A binder for this site on CheD, a probable bacterial chemoreceptor glutamine deamidase, faced a mixed surface. Its helices and loops carried nonpolar side chains among acidic and basic ones, and covering the former risked stripping water from the latter.

Target sequence: MASLIIGIGDCKLSSDPADVLVTHALGSCIAILIHDPVARVAGLLHYMLPESSLDLDRAARNPFLYADTGIPLLFQNAYDLGAIKSRMVVMAVGGAHMLDVNDTFHIGQRNHQAMRRIFHRAGVQVQKEEIGGKASRTVRIDVGSGRVQLRVSGEPECEMSASSRRKGFSHALQHPDWE

Starting minibinder, 72 residues: NNLSEEEKERKSLMLMQEFAIMYNEDKEKKDLDVEKLKDFIKENSKHFSEEKKEKMYKSIEIAKEYLEKAKQ

All structures and binding effects were computed with a model, not measured. Each trial made substitutions in the binder and was compared with the parent, the best design up to that point.

## Trial 1: position 23

Changing Y to S at position 23 was expected to leave binding unchanged. The tyrosine had only grazed target D100 and N102, whereas serine hydrogen-bonded to N102. That bond may merely have replaced one with water, and the parent stayed.

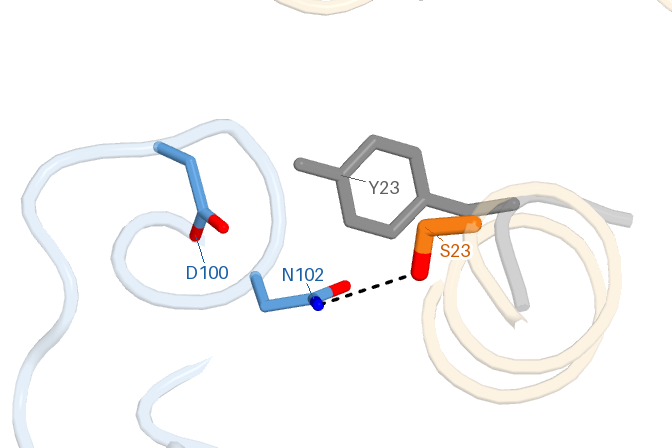
Y to S at position 23 beside target D100 and N102, with the old side chain gray, the new one orange and target residues blue. Here and below, any dashes link polar atoms that lie close in one sampled model; a bond that most other predictions lack is treated as absent in the text.

## Trial 2: position 60

The substitution of I to K at position 60 was expected to hurt. Isoleucine had rested against target V101, and with lysine the model could not place the binder reliably. A charge probably suited this nonpolar contact poorly, and isoleucine was retained.

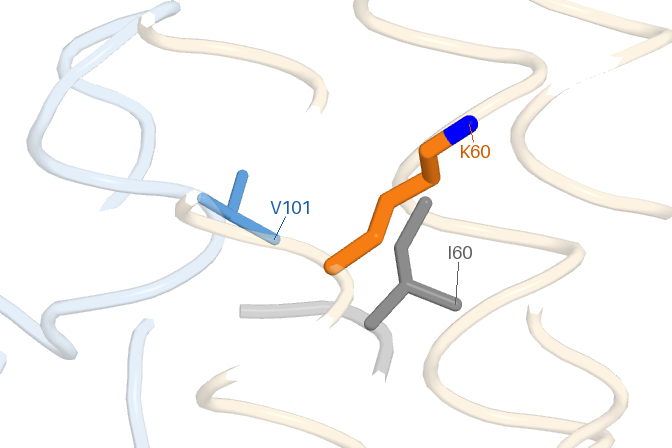
I to K at position 60, with target V101.

## Trial 3: positions 21 and 23

Together, I to S at position 21 and Y to F at position 23 were expected to hurt. Binder I21 had lain against target M48, L49 and R58, a surface that small, polar serine would struggle to cover. With no dependable pose and paired substitutions, the cause remained uncertain. Neither was kept.

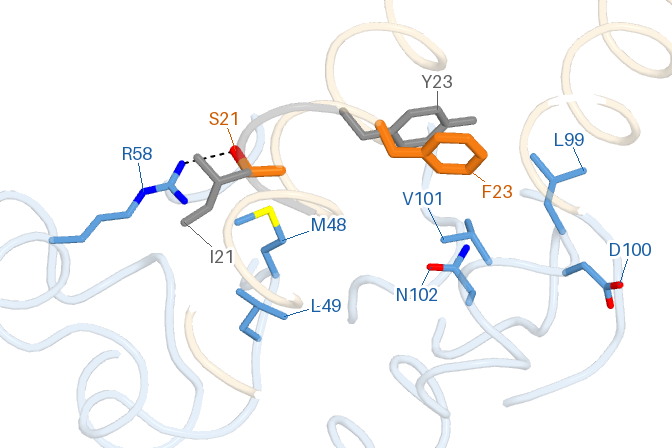
I to S at position 21 and Y to F at position 23, with target M48, L49, R58, D100 and N102.

## Trial 4: position 13

Little difference was expected from L to I at position 13. Leucine had touched target L54 and R110, while isoleucine reached only L54. Binder Q17 also traded its hydrogen bond to target Y66 for one to the backbone of target E51. Leucine remained in the parent.

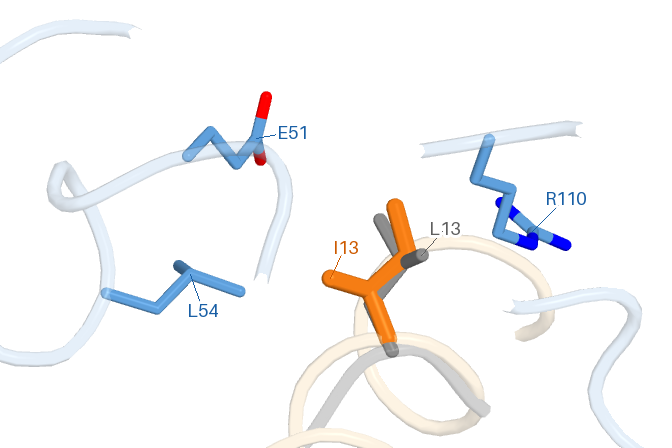
L to I at position 13, with target E51, L54 and R110.

## Trial 5: position 12

Going from S to T at position 12 was expected to be neutral. Both residues only brushed target F105, so the extra methyl group apparently found little to cover. It was not adopted.

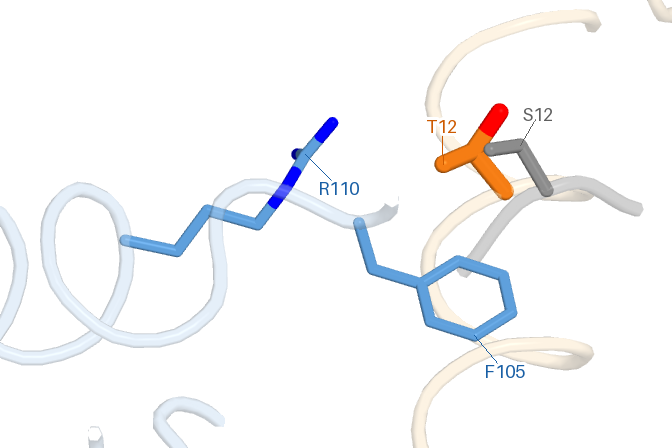
S to T at position 12, with target F105 and R110.

## Trial 6: position 14

With M to V at position 14, predicted binding held steady. The shorter valine largely gave up methionine's contact with target L54, and binder L13 lost its own packing there, suggesting that these contacts contributed little. The parent stood.

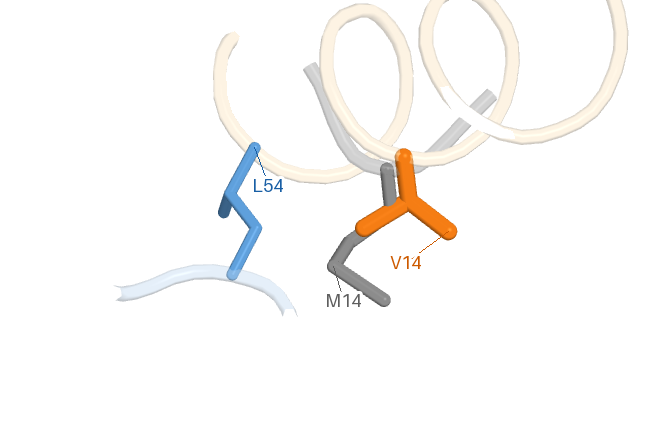
M to V at position 14, with target L54.

## Trial 7: positions 15 and 56

Pairing L to M at position 15 with M to V at position 56 was expected neither to help nor to hurt. Position 15 still met target F105. Binder M56 had packed against target V101, T104 and F105, but valine only skimmed the first two. That packing seemed dispensable, unless the new methionine compensated. Both substitutions were set aside.

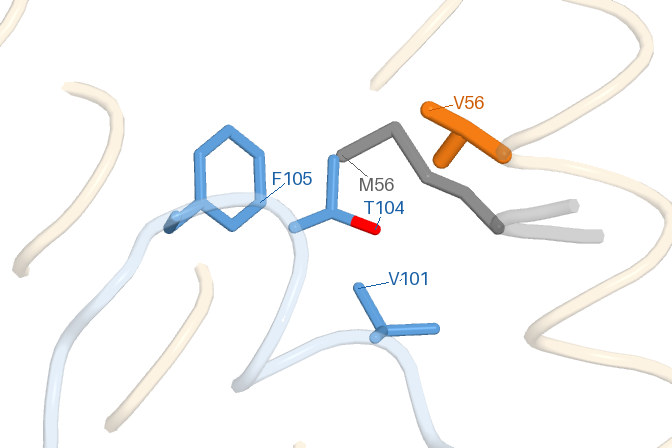
M to V at position 56, with target V101, T104 and F105.

## Trial 8: positions 20 and 21

The combination of A to D at position 20 and I to F at position 21 was expected to hurt. No reliable pose emerged. Alanine had sat loosely by target M48, L49, N102 and I107, mostly nonpolar company for a carboxylate, and phenylalanine may have been too bulky for isoleucine's place. Either could have been responsible, and both were dropped.

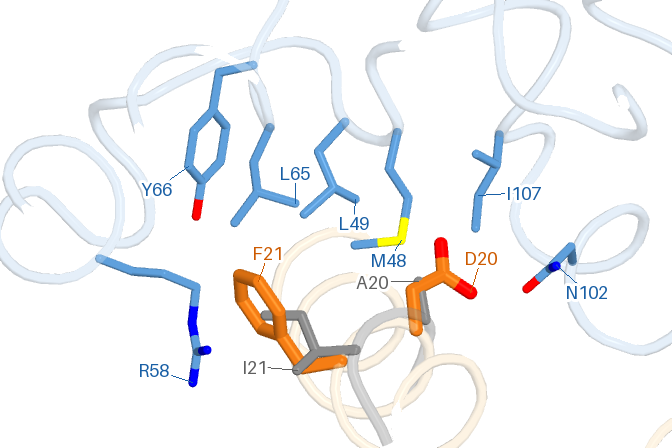
A to D at position 20 and I to F at position 21, overlaid on the parent's pose, with target M48, L49, R58, N102 and I107.

## Trial 9: positions 20 and 23

Introducing A to I at position 20 with Y to F at position 23 was expected to help. Both positions had previously made only glancing contact. Isoleucine now packed against target V101, N102, F105 and I107, and phenylalanine against target D100 and V101.

Nearby, binder N24 gained a hydrogen bond to target N102, and binder K27 a salt bridge to target D100, although binder M16 and F19 lost some packing. Fuller burial of nonpolar surface plausibly explained the gain, but neither substitution was tested alone. Both entered the new parent.

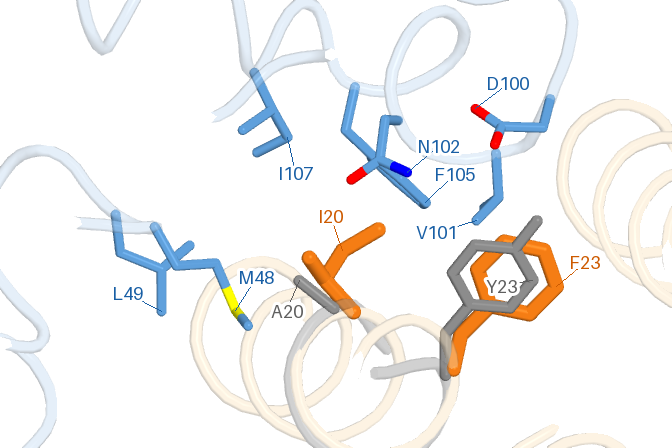
A to I at position 20 and Y to F at position 23, with target D100, V101, N102, F105 and I107.

## Trial 10: position 59

Replacing S with R at position 59 was expected to hurt. Serine had nestled against target D100 and V101, hydrogen-bonding to the V101 backbone. Arginine kept only the D100 contact, forming no salt bridge, and binder I20 and F23 both lost V101. The longer side chain probably crowded this patch, so serine stayed.

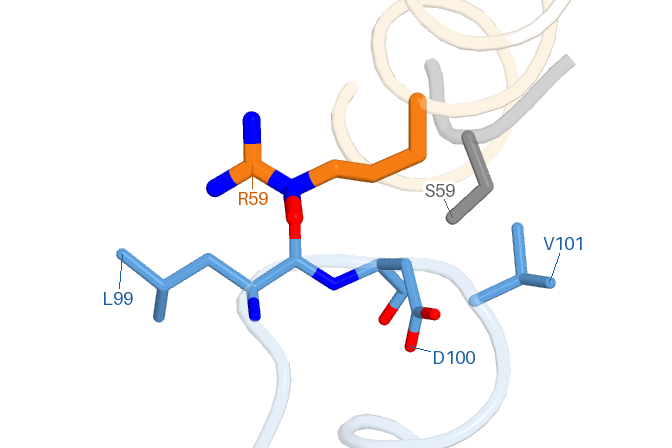
S to R at position 59, with target L99, D100 and V101.

## Trial 11: position 13

The change of L to E at position 13 was expected to help. In this parent, leucine scarcely reached target L54 and R110. Glutamate packed against L54 and formed a salt bridge with R110, a likely source of benefit that neither leucine nor isoleucine could offer. It was carried forward.

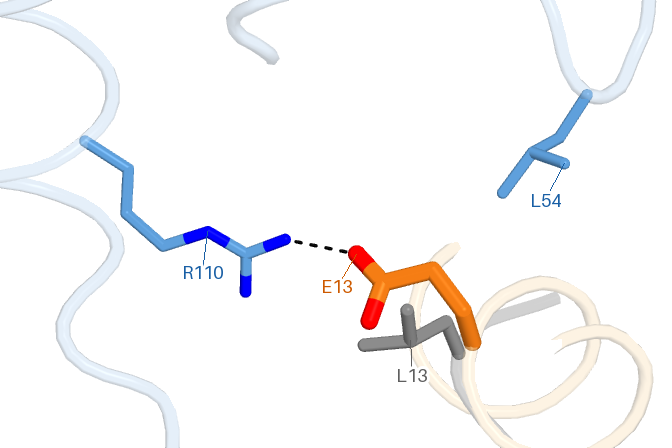
L to E at position 13, with target L54 and R110.

## Trial 12: position 55

Trimming K to A at position 55 was expected to help. Lysine had no consistent target contact in this parent, whereas alanine sat against target T104. Binder I21 also reached target L65, while binder M14, I20 and M56 shed some packing. A small, helix-favoring residue may have allowed a closer approach, and it joined the parent.

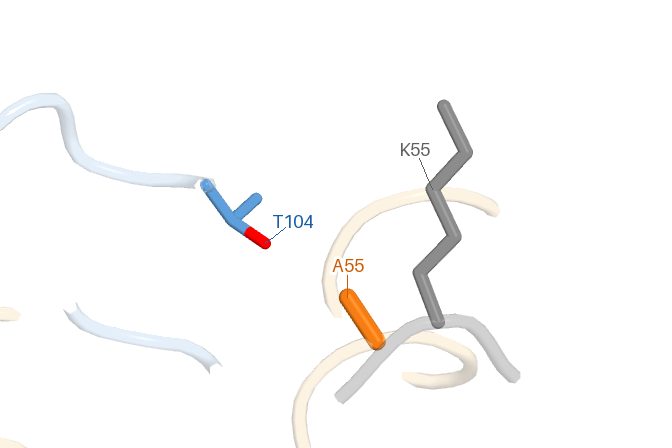
K to A at position 55, with target T104.

## Trial 13: position 66

No real change was expected from Y to E at binder position 66. Neither side chain made lasting contact with the target, which probably left the new charge facing solvent. The parent kept its tyrosine.

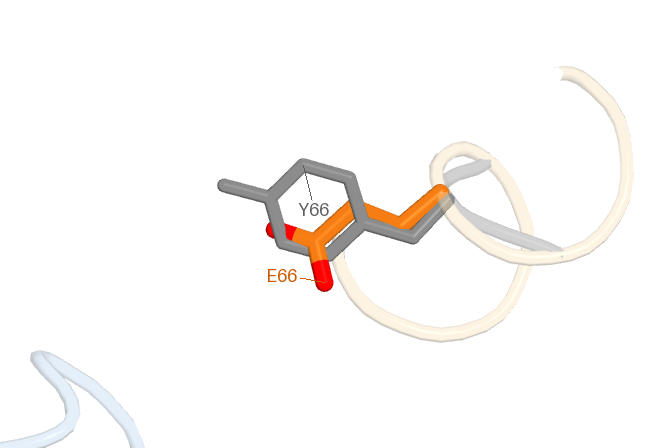
Y to E at binder position 66, with no target residue near enough to draw.

## Trial 14: positions 13 and 28

Combining E to V at position 13 with E to L at position 28 was expected to hurt greatly. Valine touched target R110 but lost the salt bridge and the packing on target L54 and F105. Binder E28 had contacted target G7 and I8 and hydrogen-bonded to the I8 backbone, while leucine made no stable contact. Losing polar anchors near both ends of the first helix probably caused the drop, though their shares could not be separated. Both glutamates stayed.

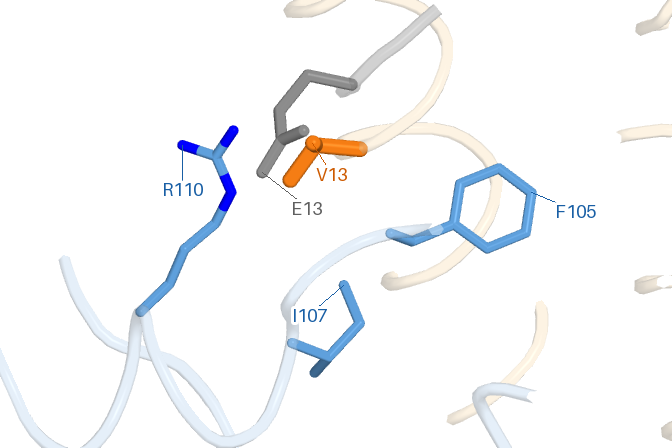
E to V at position 13, with the parent overlaid on the new pose and target F105, I107 and R110 drawn.

## Trial 15: position 45

The substitution of S to A at position 45 was expected to hurt. Neither residue, in the binder's second helix, held a target contact, and some packing on target F105 and I107 actually appeared elsewhere. The contacts did not explain this result. Serine was kept.

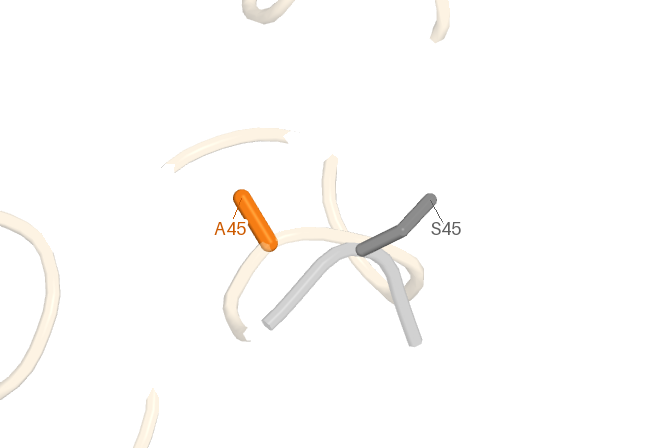
S to A at position 45, with no target residue close enough to show.

## Trial 16: position 59

Exchanging S for Q at position 59 was expected to hurt severely. Glutamine preserved serine's contacts, including the hydrogen bond to the target V101 backbone. However, binder I20 lost target V101 and N102, and binder F23 lost target D100. As with arginine, extra length seemed to displace the neighbors, and the substitution was rejected.

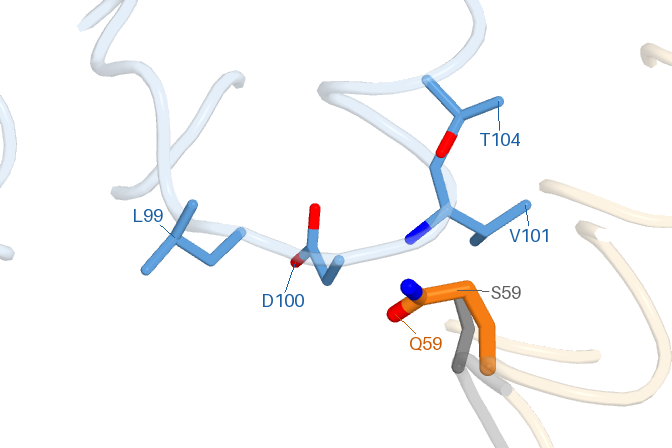
S to Q at position 59, with target L99, D100, V101 and T104.

## The resulting design

The best design came from trial 12 and was expected to bind far better than the start, with a confidently modelled interface. It carried L to E at position 13, A to I at position 20, Y to F at position 23 and K to A at position 55.

Final sequence: NNLSEEEKERKSEMLMQEFIIMFNEDKEKKDLDVEKLKDFIKENSKHFSEEKKEAMYKSIEIAKEYLEKAKQ

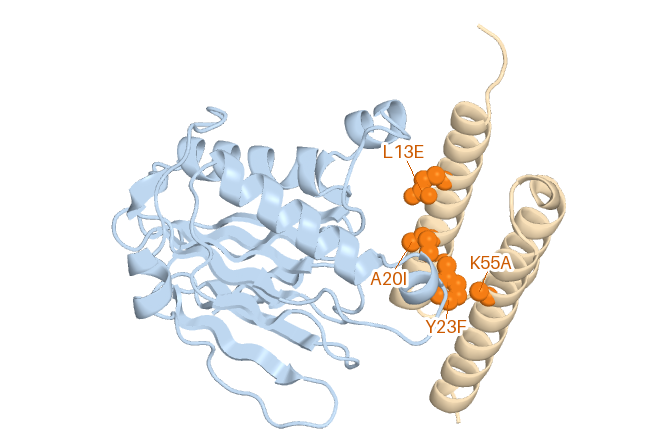
The final complex, with the target pale blue, the binder pale orange and side chains that differ from the start as orange spheres.

The predictions favored a nonpolar center on the binder's first helix, with I20 and F23 around target V101, and I21 against target M48, L49 and L65. Polar partners flanked it: binder E13 for target R110, N24 for target N102, K27 for target D100, and E28 for the target I8 backbone. On the third helix, they favored small residues, alanine at position 55 and serine at position 59, with a nonpolar side chain at position 60.

They argued against long side chains at position 59, lysine at position 60, alanine at position 45 and removing the glutamates at positions 13 and 28 together. On evidence from paired substitutions only, they also discouraged a charge at position 20 and replacing binder I21.